# Designing a nanobody against immunity protein Imm1

The target is Imm1, a bacterial immunity protein, and the sequence used may represent just one of its domains.

Target sequence: MDRYQEIWVEGPNDQSLCALINGEVGWLMYLRHKGDTGFSSRNPDYVGAADAEIDYMLNNGQQDWYPASWALPLTLVNQALDYFRSTGTVPPFITWHDDSGD

Starting nanobody: QVQLVETGGGLVQPGGSLRLSCTASGFTFSHFNVTWYRQAPGKQRELVAVIRFLNGEANYTDSVRGRFTISRDNTKNMVYLQMNSLKPEDTAVYYCNVFRLLSWGQGTQVTVSS

Computed backbone of the complex, before any changes:
Amino acid sequence: MDRYQEIWVEGPNDQSLCALINGEVGWLMYLRHKGDTGFSSRNPDYVGAADAEIDYMLNNGQQDWYPASWALPLTLVNQALDYFRSTGTVPPFITWHDDSGD
Amino acid sequence: QVQLVETGGGLVQPGGSLRLSCTASGFTFSHFNVTWYRQAPGKQRELVAVIRFLNGEANYTDSVRGRFTISRDNTKNMVYLQMNSLKPEDTAVYYCNVFRLLSWGQGTQVTVSS
Repeated sequence: MDRYQEIWVEGPNDQSLCALINGEVGWLMYLRHKGDTGFSSRNPDYVGAADAEIDYMLNNGQQDWYPASWALPLTLVNQALDYFRSTGTVPPFITWHDDSGD
Repeated sequence: QVQLVETGGGLVQPGGSLRLSCTASGFTFSHFNVTWYRQAPGKQRELVAVIRFLNGEANYTDSVRGRFTISRDNTKNMVYLQMNSLKPEDTAVYYCNVFRLLSWGQGTQVTVSS
């Protein structure tokens, strides 16, 4: 399995769920429609350094860095992907930050 | 509604300089990594530069490293691309974007020609 993955799942009403995965962790983004800044996941159980970062490799070869406190265990990321694939709705068990109003 | 607007393109001679600007409406750049891309006719859009929101660090594709500088001003909701020592191969439409937005602005044309 590749260390880095960028996974997109499309919903029936233009919504999307994206996961960026680095090994055993990932970061989720939920879009209500194309052109949405949307929502991104946070990890309320995070206990590491406040300034720690995790990198992700995008499909276009771009490396991006985000706070480690935003990353979730891979098992939870996979559960969220499965939930969205089956329901087309935002996974309710994820802690979301509203990036639309930043 | 969310929009990205690129400005500052134009016609310059080889060795010249241009400064491109990127602004967003409907959201702020303060918590986004912002990337400049470019697309020459008949080619795929390629990455040029990215600036990180966490610490302001920048990364560049090899062909522009040392010639281009990406910067951000969060108080003005602006990201810039200073392009120096321009070459004909830099001719392209330049776009800014953030990951996941899934839409593009109109871009700004840069033409480097003698």

The site spans several strands of the target, including those bearing Trp8, Met29 and Gln62 to Tyr66, along with a loop around Thr37 and the helical Trp70. Residues are numbered sequentially along each chain, without an antibody numbering scheme. All structures and effects on binding come from computation, and none has been tested by experiment. Each trial alters the parent, meaning the best design up to that point, and is compared with it.

## The Trp70 patch and the strand surface

Problem: What does F53L, in the binder's CDR2, do in trial 1?

Solution: It is predicted to bind worse, so the parent stays. Leucine still reaches target Tyr66 and Trp70, but other contacts slip, including the backbone hydrogen bond from binder Leu101 to target Gly35. A flat ring probably seats the binder better against these aromatic residues.

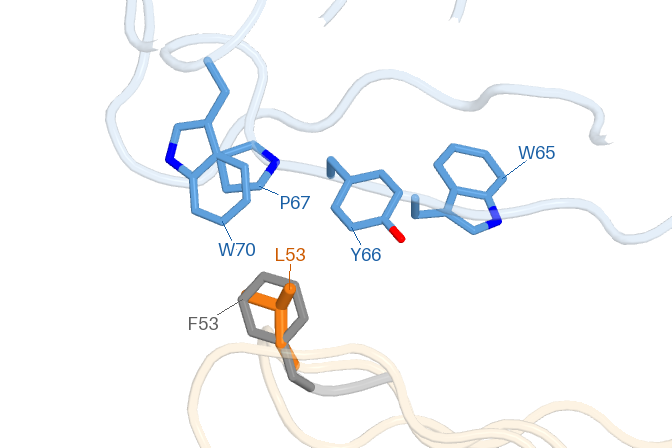
F53L beside target Tyr66 and Trp70, with the old side chain gray, the new one orange and target residues blue. Only one of the repeated predictions is pictured each time, with dashes for its possible hydrogen bonds; the discussion ignores those that don't recur across predictions.

Problem: How does CDR3 respond to F99K in trial 2?

Solution: Predicted binding is much weaker. The parent's Phe99 nestles among target Glu6, Trp8, Cys18, Leu20, Met29 and Leu58, whereas the variant cannot be placed reliably. Burying a charge in this mostly nonpolar pocket is probably costly, even with a glutamate nearby.

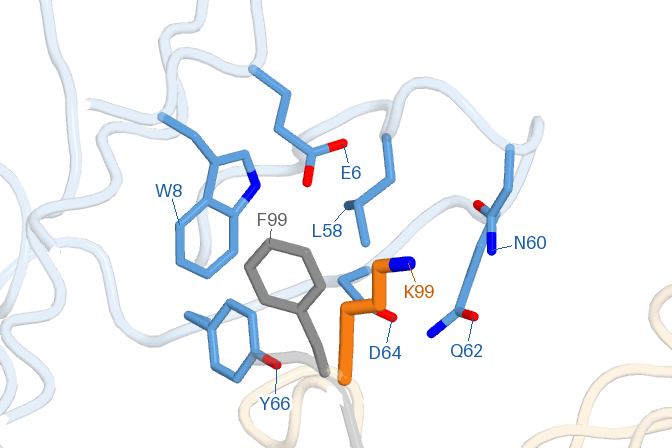
F99K with target Glu6, Trp8 and Leu58.

Problem: What follows from T28I, in CDR1, in trial 3?

Solution: Predicted affinity falls. Binder Thr28 hydrogen-bonds to the backbone of Asp102, the target's last residue. Isoleucine has no hydroxyl for that bond and only grazes the end of the chain, which may explain the loss.

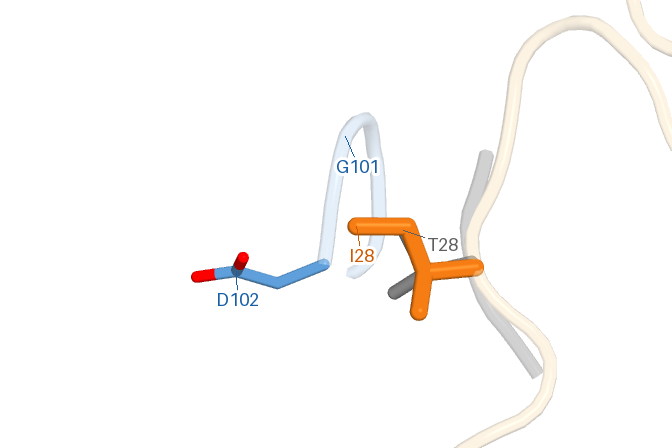
T28I near target Gly101 and Asp102.

Problem: Trial 4 changes CDR2 and CDR3 with L54R/F99G/L101F. What happens?

Solution: The set is computed to be very unfavorable. No dependable pose emerges. Glycine removes the ring that fills the target pocket, a plausible cause, but binder Leu54, against target Pro67, and Leu101, against target Gly35, change as well.

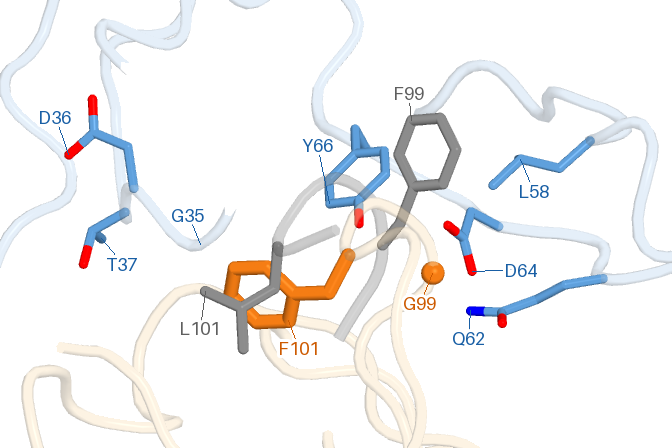
F99G and L101F with target Gly35, Thr37 and Leu58.

## The Trp65 strand and the Thr37 loop

Problem: In trial 5, what comes of R52W in CDR2?

Solution: It is predicted to bind better and becomes the parent. Arginine forms a salt bridge with target Glu53 and rests on target Trp65. Tryptophan gives up the bridge but keeps Trp65, lies against target Gln63 and hydrogen-bonds to its backbone. Binder Asn33 also gains a hydrogen bond to target Asp64. A broad ring with its own donor seems to suit this strand better than a charge does.

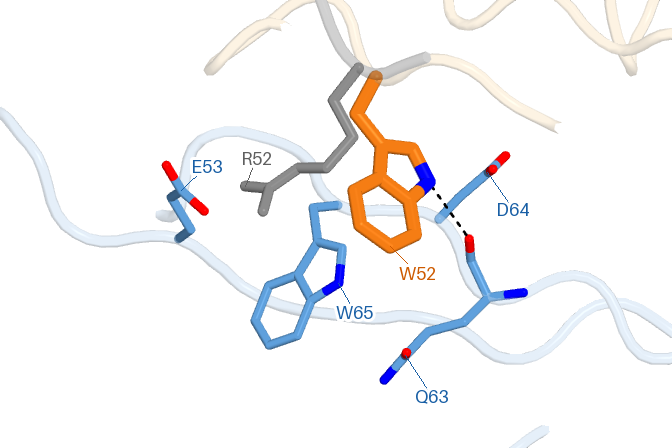
R52W with target Glu53, Gln63, Asp64 and Trp65.

Problem: How does G26T/N33F/F99K, spanning CDR1 and CDR3, fare in trial 6?

Solution: Predicted affinity drops sharply. The model settles on no clear arrangement. Phenylalanine cannot make binder Asn33's hydrogen bonds to target Asp64 and Tyr66, but F99K is damaging even alone, so the other substitutions cannot be judged.

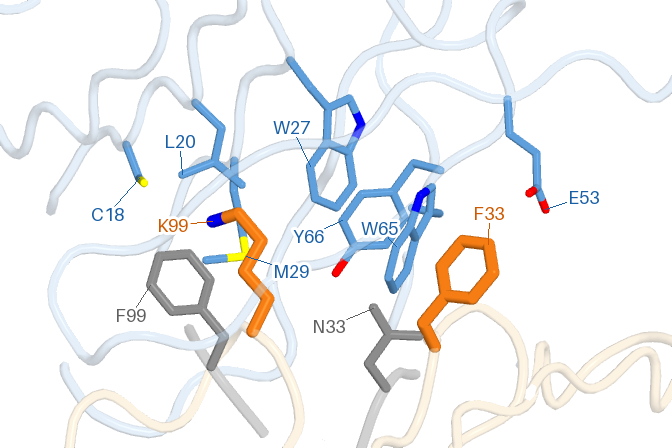
F99K and N33F with target Leu20, Met29, Trp65 and Tyr66.

Problem: What is the effect of R100L, in CDR3, in trial 7?

Solution: The variant is predicted to bind far worse. Binder Arg100 lies along target Met29, Leu31 and Thr37, hydrogen-bonds to the Thr37 backbone and pairs with target Asp99. Leucine retains only Met29. The position appears to need both a long stem and a charged tip.

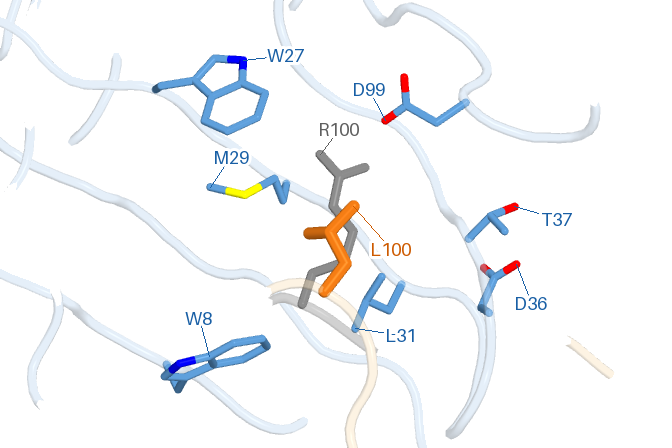
R100L with target Met29, Leu31, Thr37 and Asp99.

Problem: Trial 8 combines F32Y/T35S/L54P across CDR1 and CDR2. What results?

Solution: Predicted binding weakens greatly. In the parent these positions meet target Thr37, Gln62 and Pro67, respectively, but the variant's pose is too uncertain to read. Proline may distort CDR2, though the trial cannot separate the three effects.

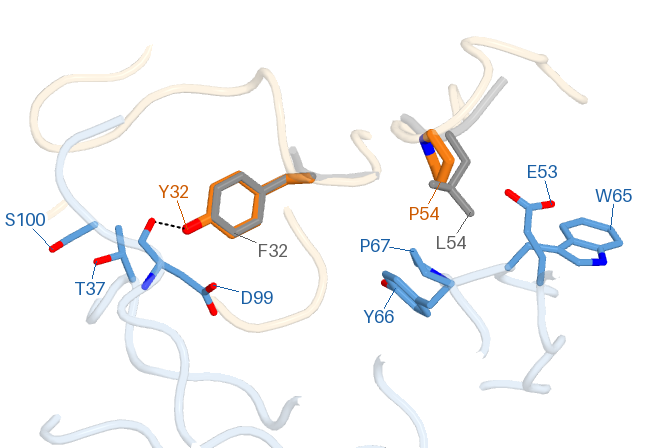
L54P and F32Y with target Thr37, Glu53, Tyr66 and Pro67.

Problem: What does a single substitution at one of those positions, F32L, do in trial 9?

Solution: It is computed to be strongly unfavorable. Binder Phe32 leans on target Thr37, while leucine makes no lasting contact, and binder Thr28 stops packing against target Asp102. The ring may both reach the target and support the shape of CDR1.

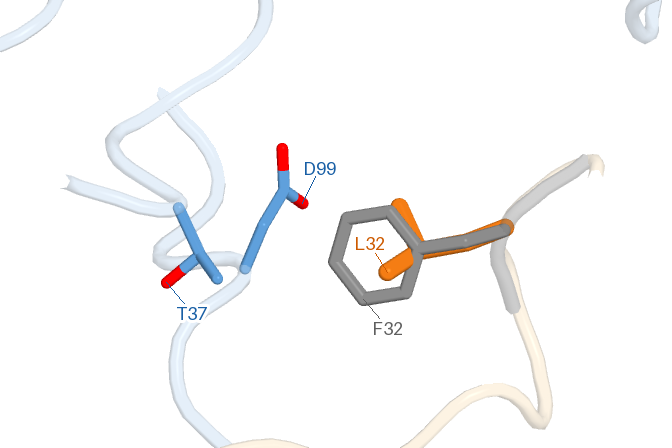
F32L near target Thr37 and Asp99.

## Around Gln62 and Trp8

Problem: In trial 10, how does T35Q, at the end of CDR1, affect the design?

Solution: Predicted affinity declines. Binder Thr35 hydrogen-bonds to target Gln62. Glutamine still touches that residue but loses the bond, perhaps because its longer side chain puts the polar group out of position.

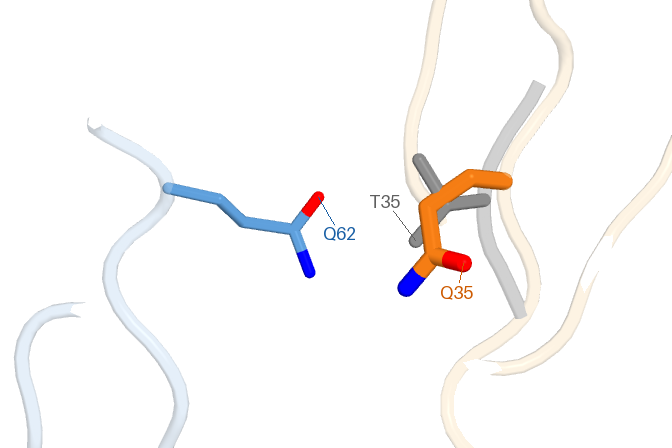
T35Q beside target Gln62.

Problem: What about S30T/R100Y/L102Y, in CDR1 and CDR3, in trial 11?

Solution: This design is predicted to bind much worse. Binder Tyr100 hydrogen-bonds to target Asp99, but the salt bridge and the bond to target Thr37 are gone. Binder Tyr102 keeps target Trp8 while losing Leu31 and Lys34, and position 30 stays clear of the target. Either tyrosine could be responsible.

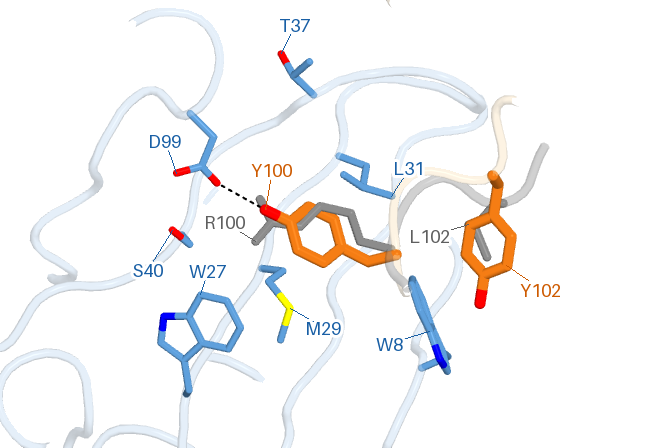
R100Y and L102Y with target Trp8, Leu31, Thr37 and Asp99.

Problem: Trial 12 puts a polar residue in CDR2 with F53N. How does it compare?

Solution: Predicted binding is far weaker. Asparagine leaves target Tyr66 and hardly brushes Trp70. A small amide probably offers too little nonpolar surface to these rings.

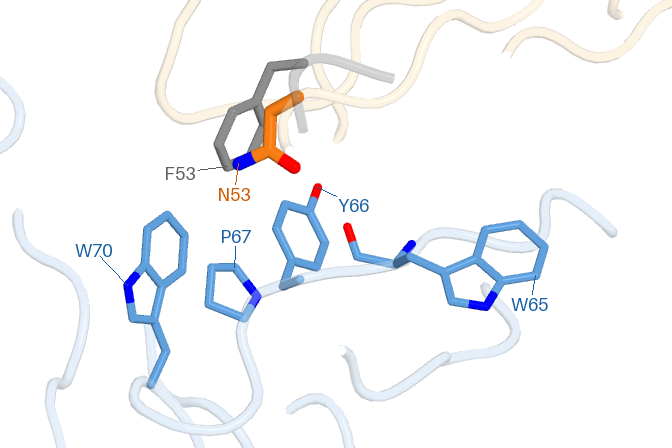
F53N with target Tyr66 and Trp70.

Problem: What does F99Y/R100Y/L102M, all in CDR3, bring in trial 13?

Solution: The combination is computed to be unfavorable. Binder Tyr99 hydrogen-bonds to target Glu6 but no longer touches Trp8, Cys18, Leu20 or Met29, suggesting that the hydroxyl draws the ring out of the pocket. Binder Tyr100 lacks arginine's polar contacts, and Met102 keeps only target Trp8, so the cost may be shared.

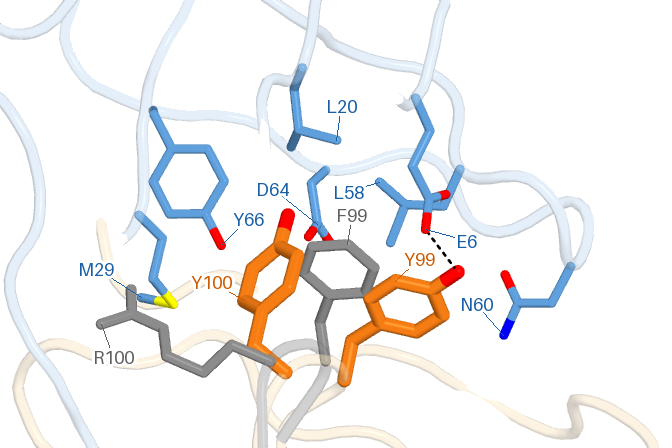
R100Y and F99Y with target Glu6, Leu20, Met29 and Leu58.

Problem: How does trial 14 turn out, with V50S/W52I/F99E in CDR2 and CDR3?

Solution: Predicted affinity falls steeply. Binder Glu99 sits near the like charge of target Glu6 and packs only against Leu58. Binder Ile52 loses the hydrogen bond to target Gln63, while Ser50 still touches Gln62. Repulsion and lost packing probably both contribute.

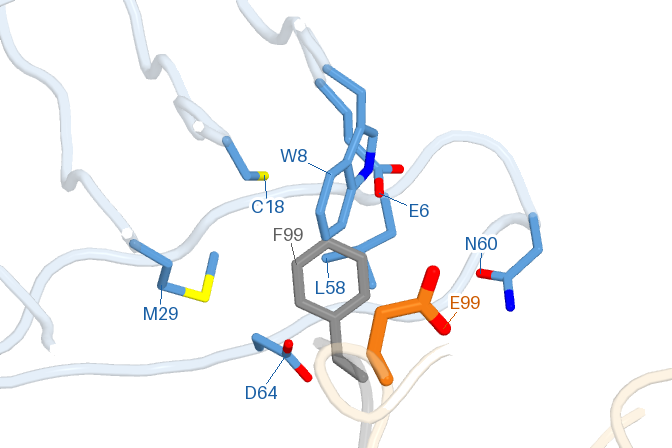
F99E with target Glu6, Trp8, Met29 and Leu58.

## The flanks near Pro67 and Gly35

Problem: Trial 15 alters CDR2 and CDR3 through L54F/L102K/S103R. What is the result?

Solution: Predicted binding is stronger, and this becomes the parent. Binder Phe54 keeps target Glu53 and Pro67 and trades Tyr66 for Asp51. Binder Lys102 gives up target Leu31 and Lys34 but stays on Trp8 and forms a salt bridge with Glu10. Where serine only skims target Gly35, binder Arg103 packs against it and hydrogen-bonds to the Lys34 backbone. Long, basic side chains plausibly suit this acidic target, but no single substitution can be credited.

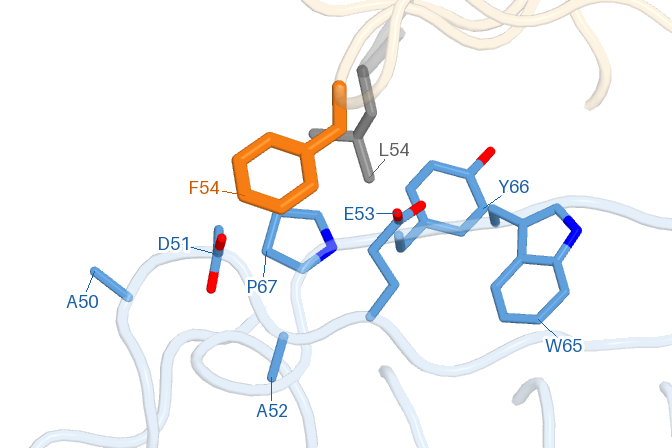
L54F with target Asp51, Glu53 and Pro67.

Problem: What happens to CDR3 with L101G in trial 16?

Solution: The change is computed to be highly unfavorable. Binder Leu101 rests on target Gly35 and Thr37 and makes a backbone hydrogen bond with Gly35, but the variant has no trustworthy pose. Glycine could in principle keep that bond, so lost packing or added flexibility is the likelier explanation.

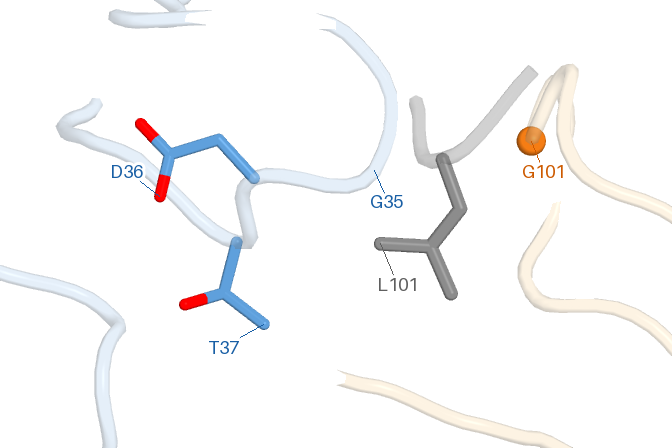
L101G, with the variant laid onto the parent's pose, near target Gly35, Asp36 and Thr37.

Problem: In trial 17, where does F27N/F32V/R100Y, in CDR1 and CDR3, lead?

Solution: It is predicted to bind far worse. Binder Asn27 still touches target Thr37, but Val32 does not. Binder Tyr100 finds nonpolar partners, including target Trp8, yet lacks the Asp99 salt bridge and the Thr37 hydrogen bond. These losses echo trials 7 and 9, though their shares are unknown.

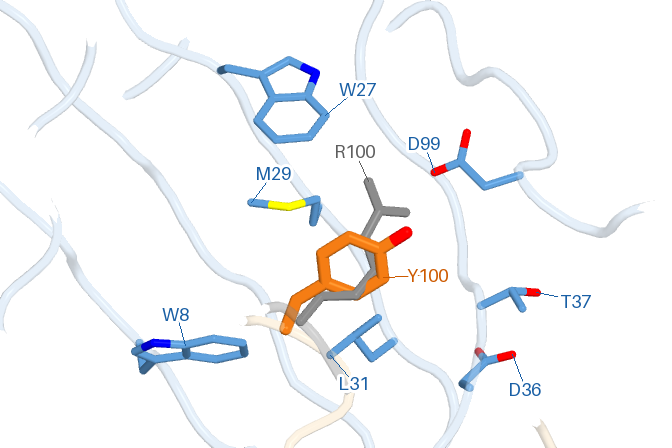
R100Y with target Trp8, Met29, Thr37 and Asp99.

Problem: What does F53V do in CDR2 in trial 18?

Solution: Predicted affinity is much lower. Valine keeps target Tyr66 and Pro67 but falls short of Trp70. Binder Asn33 and Trp52 also lose their hydrogen bonds to target Tyr66 and Gln63, and new bonds elsewhere do not appear to compensate. With leucine and asparagine, this suggests that the patch rewards a large ring.

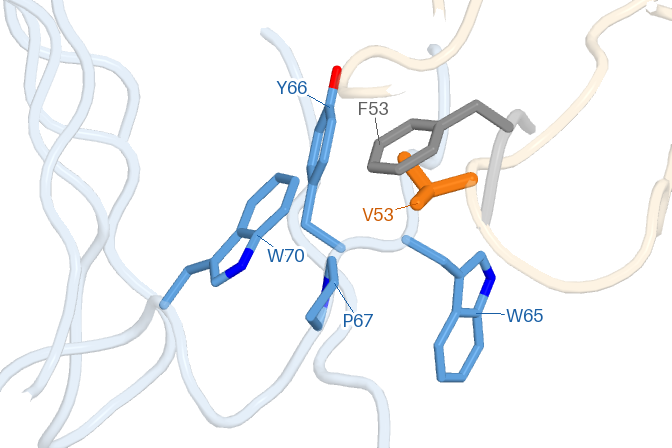
F53V with target Tyr66, Pro67 and Trp70.

## What Imm1 wants from a binder

The best design comes from trial 15 and carries R52W/L54F/L102K/S103R. It is predicted to bind far better than the starting nanobody, and its interface is modelled with confidence.

Final sequence: QVQLVETGGGLVQPGGSLRLSCTASGFTFSHFNVTWYRQAPGKQRELVAVIWFFNGEANYTDSVRGRFTISRDNTKNMVYLQMNSLKPEDTAVYYCNVFRLKRWGQGTQVTVSS

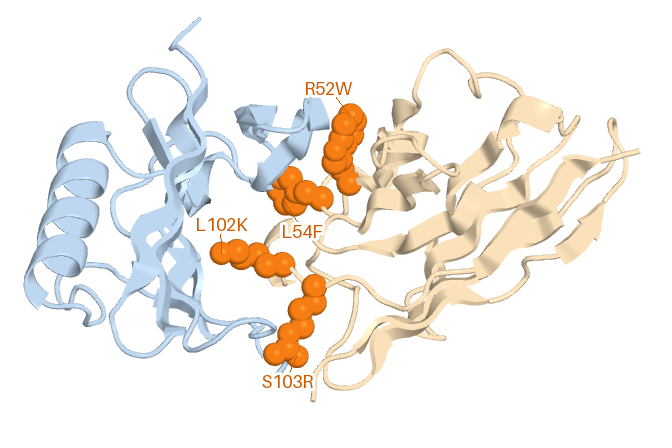
The final complex, with the target pale blue, the binder pale orange and side chains that differ from the start as orange spheres.

In CDR3, the predictions favor Phe99 in the target's mostly nonpolar pocket, Arg100 reaching target Thr37 and Asp99, and Leu101 against the Gly35 loop. In CDR2, they favor large rings: Trp52 along target Gln63 to Trp65, and Phe53 against target Tyr66 and Trp70. In CDR1, they favor Phe32 on target Thr37 and small hydrogen-bonding threonines at 28 and 35. Binder Phe54, Lys102 and Arg103 are supported only as a group.

The predictions argue against a charge at binder position 99, giving up the arginine at 100, glycine at 101, and smaller, nonaromatic side chains at 32 or 53.